# Designing a nanobody against YwqK

The target is the immunity protein YwqK from Bacillus subtilis.

Target sequence: MENEYDMKSIKEKGVDFEDLWFSSVSDEILDNPEDENGQPFTGLAYELYPNGQIIYFTKYKNGLAHGLTCEFYENGNKKSEKEYRYGQLHGISIIWFENGRKKSEQQYEHSILISEKNWDEEGNLLNKYEIDTDSPHFEILESRRETHINLGRE

Starting nanobody, numbered sequentially along the chain: EVQLLESGGGEVQPGGSLRLSCAASGFTLSEKNMHWYRQAPGKQREWVSTINKNGYTIYAESVKGRFTISRDNAKNTLYLQMSSLRAEDTAVYYCARILGGIYDIGVWGQGTLVTVKP

Predicted complex (target, then binder):
């Protein structure tokens, strides 16, 4: 049975990101060099530590991060899980200490931080944040919401 | 511990040249895609150039033909040779090891300031 976070499954389903290419004109990741008719990549990509453990994997849609990105410590413990849409943070982001305790829990929309909780390694809450709807950050968020609607995105 | 340290910034007249260096420690630089970014005062950080592990180089349109990214694998050091500098090139320059093209998952240096005098 395959597990999406299992190292074997990720290597079987994905491609090594070092075999992908950058665009010179956009943020899109390409499946081939731009001068060899590279097209925006859709799929799963990963990179490896020297010991063969996965550093991270990222889901791409049309060259942009879209879906889940997970990062791992060298010992294989999860370091972060982040949700992306159209190359922007969108949804829940969780970051862990190497000891497995939660370090941060964040909610993003169009890469604007909506809320956050942070903890120390002992599990003590350090701080909380929620976006102020009267703030300049919220104005940027509203502008980005409209931009994505105008592009036919959700 | 993975670290990046930039150097070589300074003040220069328009049309001048500078060479930026980025010393890497804690990893083998030639095994990773390496990048230069810059951030001008009051602006968002922008991508400048990339060299991938196979030596393929790519440049932002605004610097193409004027900047050259390179590396010295024996010194574990990344370079940015800048020529024909313009006022709009004034910025703090950062080298980075950006994983998956997502700058939130990466290691950044502290930056080196380049000022092109008017």
């Amino acid at each position: 049975m395959e597990n999406e976070y299992d190292m074997k499954s990720i290597k079987e389903k994905g491609v090594d990101f070092e075999d992908l290419w950058f665009s010179s004109v956009s943020d899109e990741i390409l499946d081939n060099p731009e001068d060899e008719n590279g097209q925006p990549f859709t799929g799963l990509a990963y990179e490896l530590y020297p010991n063969g453990q996965i550093i991270y994997f990222t889901k791409y849609k049309n060259g942009l991060a879209h879906g889940l990105t997970c990062e791992f410590y060298e010992n294989g413990n999860k370091k972060s899980e982040k949700e992306y849409r159209y190359g922007q943070l969108h949804g829940i982001s969780i970051i862990w200490f190497e000891n497995g305790r939660k370090k941060s829990e964040q909610q993003y929309e169009h890469s604007i931080l909506i809320s956050e909780k942070n903890w120390d390694e002992e599990g003590n809450l350090l701080n909380k944040y929620e976006i102020d709807t009267d703030s300049p950050h919220f104005e940027i968020l509203e502008s980005r919401r409209e931009t994505h609607i105008n592009l036919g995105r959700e | 511990e993975v670290q990046l340290l930039e150097s070589g910034g300074g003040e220069v007249q328009p049309g001048g040249s500078l060479r930026l260096s980025c010393a890497a420690s804690g990893f083998t630089l030639s095994e990773k895609n390496m990048h230069w970014y810059r951030q001008a005062p009051g602006k968002q950080r922008e991508w400048v150039s990339t060299i991938n592990k196979n030596g393929y180089t790519i440049y932002a349109e605004s610097v193409k033909g004027r900047f050259t990214i390179s590396r010295d694998n024996a010194k574990n050091t990344l370079y940015l040779q800048m020529s024909s500098l313009r006022a709009e090139d004034t910025a703090v320059y950062y080298c980075a090891r950006i994983l998956g093209g997502i700058y939130d998952i990466g290691v950044w240096g502290q930056g080196t300031l380049v000022t092109v005098k008017p």

All structures and binding effects described here are computed, and none is a measurement.

1. What does N33K do in the binder's CDR1? Predicted binding is about the same, so the starting design remains the reference, the best so far on which each candidate is built. N33 hydrogen-bonds to target E18. The lysine forms a salt bridge there, bonds to the nearby backbone and lies against target F17 and F22. Binder T50 and K53 lose their contacts, which may cancel those gains.

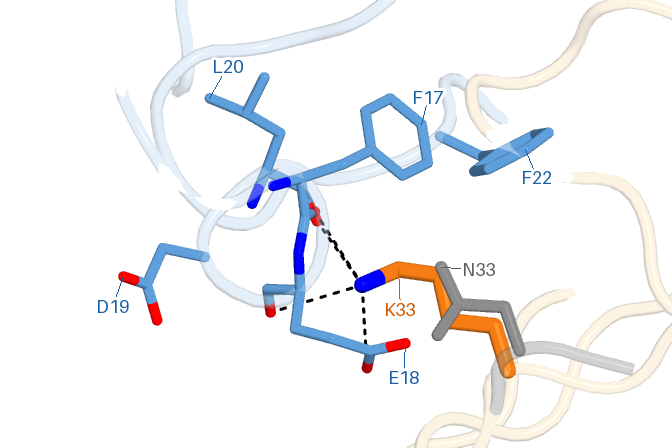
N33K beside target F17, E18 and F22, with the old side chain gray, the new one orange and the target blue. In every panel, a dashed line is a polar contact in that particular model; the discussion ignores those that don't recur across predictions.

2. How do I58N in CDR2 and I105R in CDR3 fare together? The pair is predicted to be harmless but no improvement, and is not kept. Binder position 58 trades packing along target F22, S23 and S24 for hydrogen bonds to E34 and the F22 backbone. Where I105 rests against target E71, arginine adds a salt bridge and also reaches target Y56 and T58. Losses at binder T50, G100 and I102 may offset the new polar bonds.

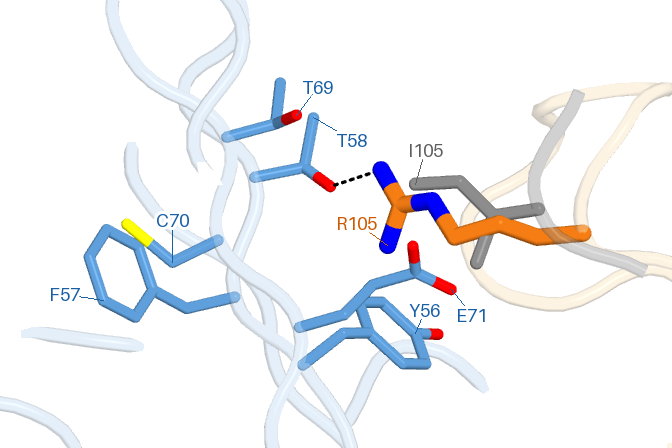
I105R with target Y56, T58 and E71.

3. What happens with N33F and the CDR3 change I102L? Predicted binding is much stronger, and this candidate becomes the reference. Binder F33 sets its ring against target F17 and F22 while its backbone hydrogen-bonds to E18. Binder position 102 moves from target T58 to Y84, which also gains a hydrogen bond from binder D104. Both new side chains plausibly cover aromatic surface, but neither can be credited alone.

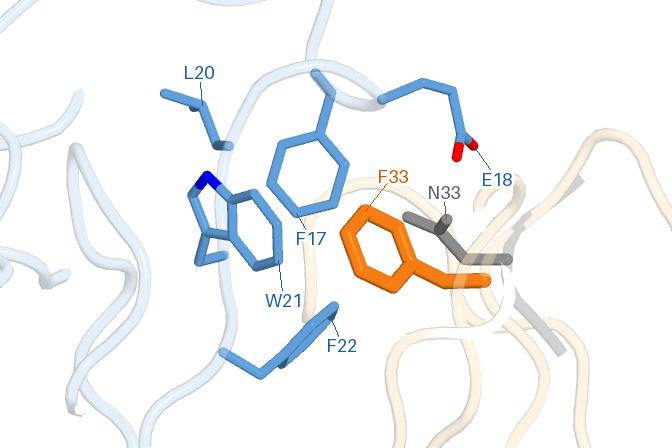
N33F with target F17, E18 and F22.

4. What about two more phenylalanines, Y56F in CDR2 and D104F in CDR3? By the model, this candidate is far less likely to bind, and it is dropped. In the reference, binder Y56 touches target W21 and hydrogen-bonds to D35, while binder D104 pairs with target K82 and hydrogen-bonds to Y84. Phenylalanine can make none of those polar bonds. That is a possible cause, though the new complex cannot be placed reliably enough to check.

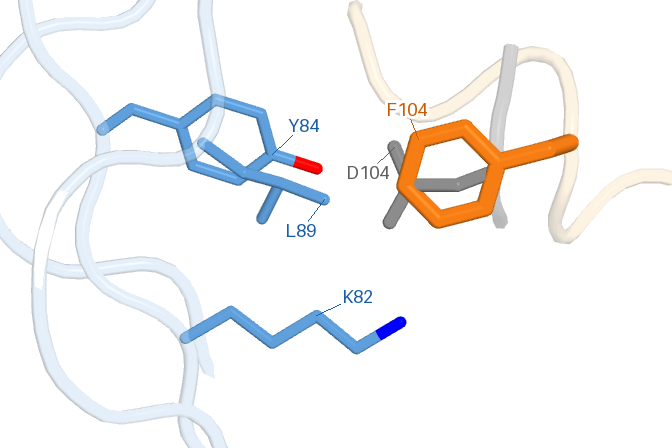
D104F with target K82, Y84 and L89.

5. Does I105L in CDR3 make a difference? It is predicted to be helpful and joins the reference. Leucine lies against the same target residues as isoleucine, E71 and K82, so the contacts do not explain the gain. Its branch sits farther from the backbone and may fit their hydrocarbon stems more comfortably.

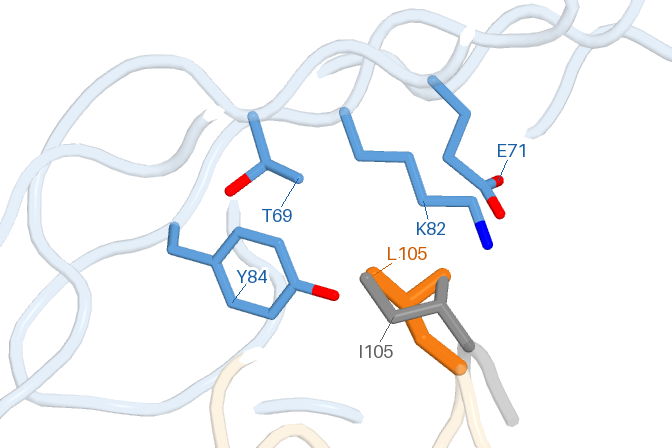
I105L with target E71 and K82.

6. How does CDR1 take H35M? Predicted binding is much weaker, so the histidine stays. Both side chains touch target F22, but the change costs the salt bridge from binder R97 to target E47 and the contact from binder I58 to target S24, even as binder T50 and L102 gain packing. The rigid, polar ring may support the surrounding interface in a way flexible methionine cannot.

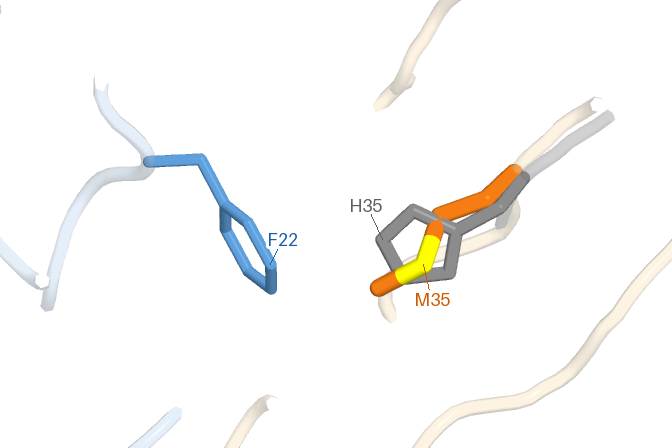
H35M beside target F22.

7. And H35V, combined with N54T in CDR2? The pair is predicted to be very harmful and is set aside. Binder N54 has no consistent partner in the reference, whereas H35 meets target F22. Losing the histidine is the natural suspect after candidate 6, but two residues change, and the model finds no trustworthy arrangement of the complex.

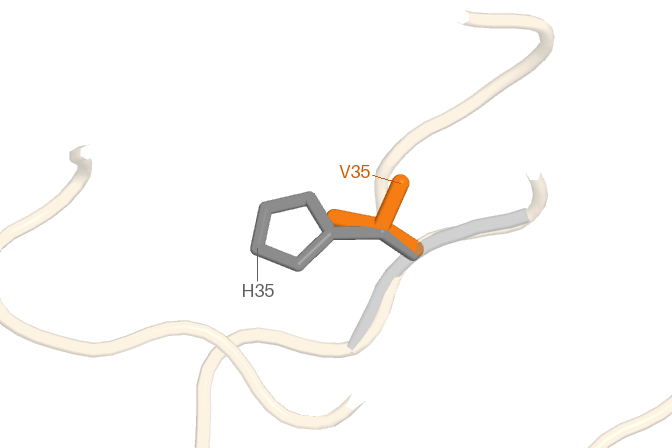
H35V, with the old binder laid onto the new pose and no target residue near enough to draw.

8. What comes of Y56K in CDR2 with G101H in CDR3? Predicted binding is slightly weaker, and the reference stands. Binder K56 preserves the tyrosine's packing against target W21 and P33, and replaces its hydrogen bond to D35 with salt bridges to D35 and E36. Binder G101 only grazes the target, while histidine reaches target F22, D27 and I29. The contacts lost in candidate 6 disappear here too, perhaps outweighing the additions.

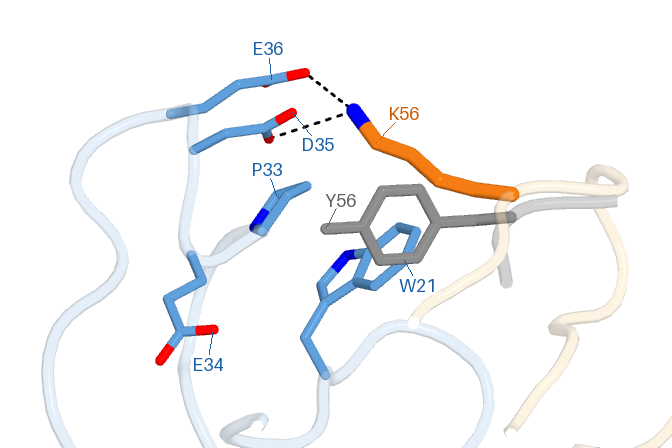
Binder Y56K with target W21, P33, D35 and E36.

9. What if F33N and L105I restore two starting residues? The model makes binding far less likely, so neither is kept. Binder N33 retains target F22 but gives up F17, E18 and L20, and binder Y56 loses target W21 and P33. Binder I105 still meets target E71 and K82. Candidate 5 suggests that reversing position 105 accounts for some of the drop, and the sparser contacts at 33 may add to it.

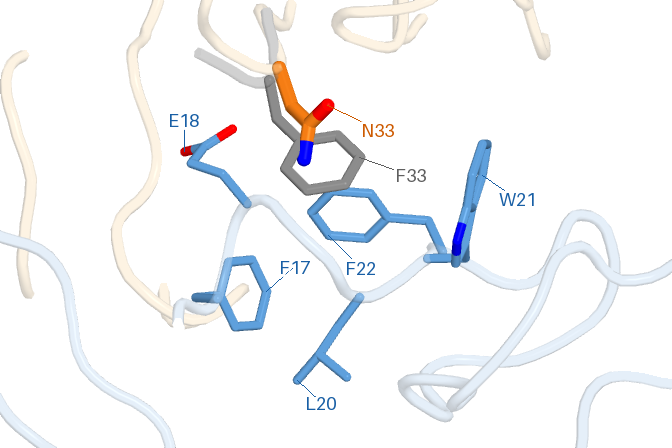
F33N with target F17, E18, L20 and F22.

10. Does I98L in CDR3 matter? Predicted binding is essentially unchanged, and the reference keeps I98. A few contacts shift elsewhere, but neither side chain engages the target consistently, which probably explains the tolerance.

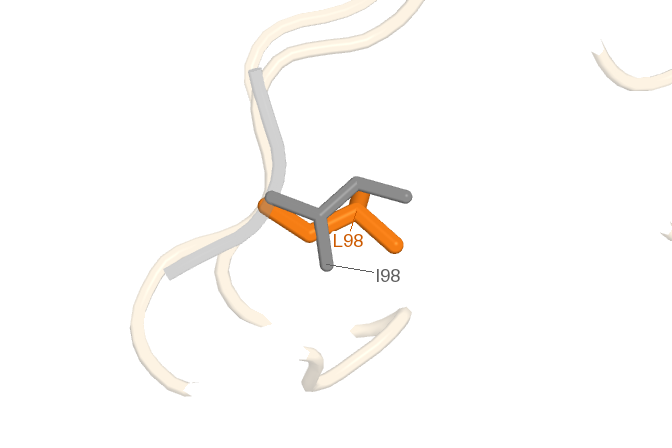
I98L, with no target residue near enough to draw.

11. Where do F33S and the CDR3 change L99Y lead? Predicted binding is stronger, and both enter the reference. Serine gives up target F17 and L20, but keeps F22 and hydrogen-bonds to E18 through both backbone and side chain. Binder L99 touches target Y56, and the larger tyrosine extends to I55 as well. The shares of credit are unknown, but a ring at binder position 33 is evidently dispensable in this setting.

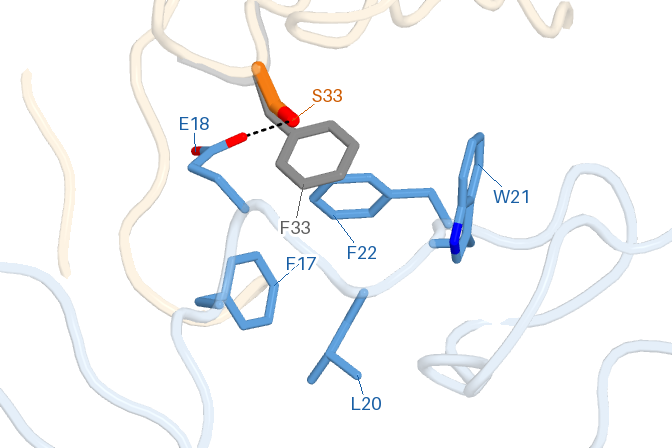
F33S with target F17, E18 and F22.

12. What is the effect of N52Y in CDR2 plus D104T? Together they are predicted to be very harmful, and both are discarded. Binder N52 only brushes target W21, whereas tyrosine presses against W21 and F22. Neutral T104, however, loses the salt bridge to target K82 and the hydrogen bond to Y84, and binder K32 parts from target E47. Alongside candidate 4, this suggests that the aspartate matters, although neither candidate isolates it.

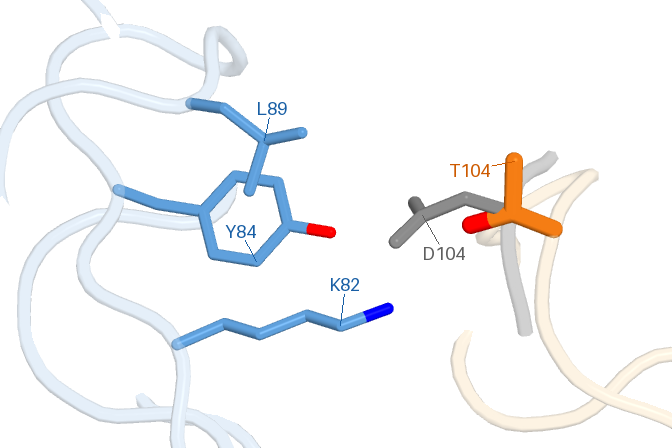
D104T with target K82 and Y84.

13. How does the binder respond to S33W and Y56I? It becomes much less likely to bind, by the model, and the reference holds. Tryptophan covers target F17, W21 and F22 but lacks serine's side-chain bond to E18. Isoleucine hardly reaches target W21 and loses P33, both of which the tyrosine contacts. Binder W47, T50 and K53 also lose packing. The shorter residue at 56, the bulk at 33, or both could be responsible.

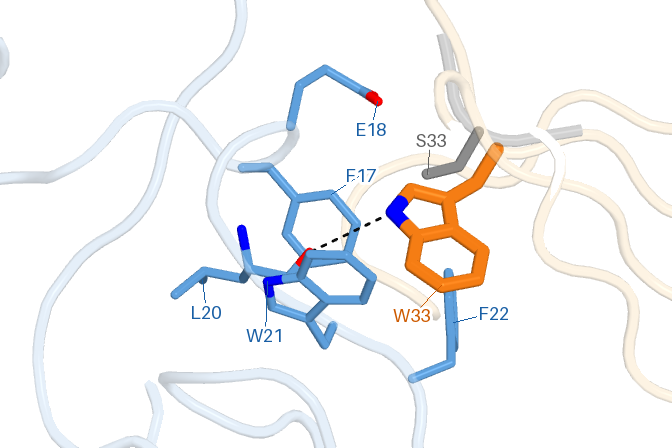
S33W with target F17, E18, W21 and F22.

14. What does E31L do in CDR1? It is predicted to be harmless, with no clear benefit, and is not carried forward. Either side chain only skims target E18, so removing the negative charge probably relieves little repulsion.

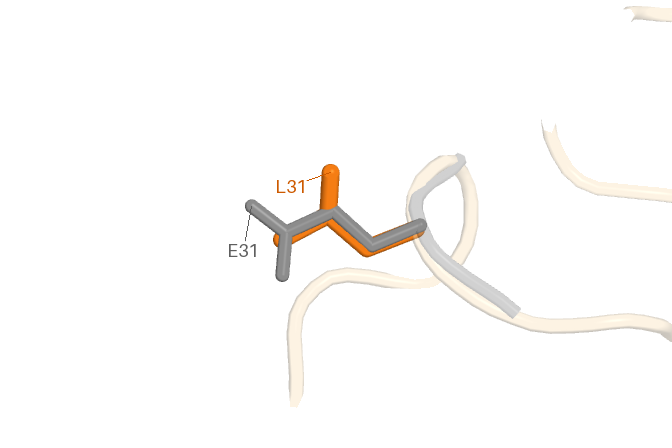
E31L, with no target residue near enough to draw.

The best design overall is candidate 11, which differs from the start by N33S, L99Y, I102L and I105L. Its predicted binding is much stronger than the starting nanobody's, and its interface is modelled with confidence.

Final sequence: EVQLLESGGGEVQPGGSLRLSCAASGFTLSEKSMHWYRQAPGKQREWVSTINKNGYTIYAESVKGRFTISRDNAKNTLYLQMSSLRAEDTAVYYCARIYGGLYDLGVWGQGTLVTVKP

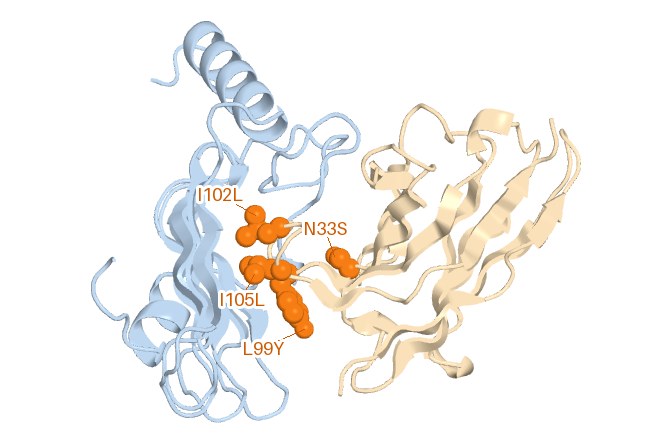
The final complex, with the target pale blue, the binder pale orange and side chains that differ from the start as orange spheres.

The predictions favor a binder that holds two regions of YwqK. The first runs from target E18 to S24, with F22 surrounded by binder S33, H35, T50 and I58. Histidine at 35 has direct support from a single change. Position 33 is more accommodating: serine and phenylalanine both appear in improved candidates, each touching target F22 and bonding to E18 through the backbone. Binder position 56 seems to want a long side chain with a polar end, such as tyrosine, against target W21 and P33.

The second region is the target's strands, met mainly by CDR3. Here the favored binder has tyrosine at 99 against target I55 and Y56, glycine at 100 making backbone hydrogen bonds, and leucine at 102 against target Y84. Leucine is preferred to isoleucine at 105. Complementary charges accompany this packing, with binder D104 facing target K82, and binder K32 and R97 facing target E47.

The predictions argue against replacing binder H35 and, less directly because the changes come in pairs, against removing the acid at 104 or combining a very bulky 33 with a short 56. They also give little reward for extra salt bridges or hydrogen bonds that come at the expense of existing contacts.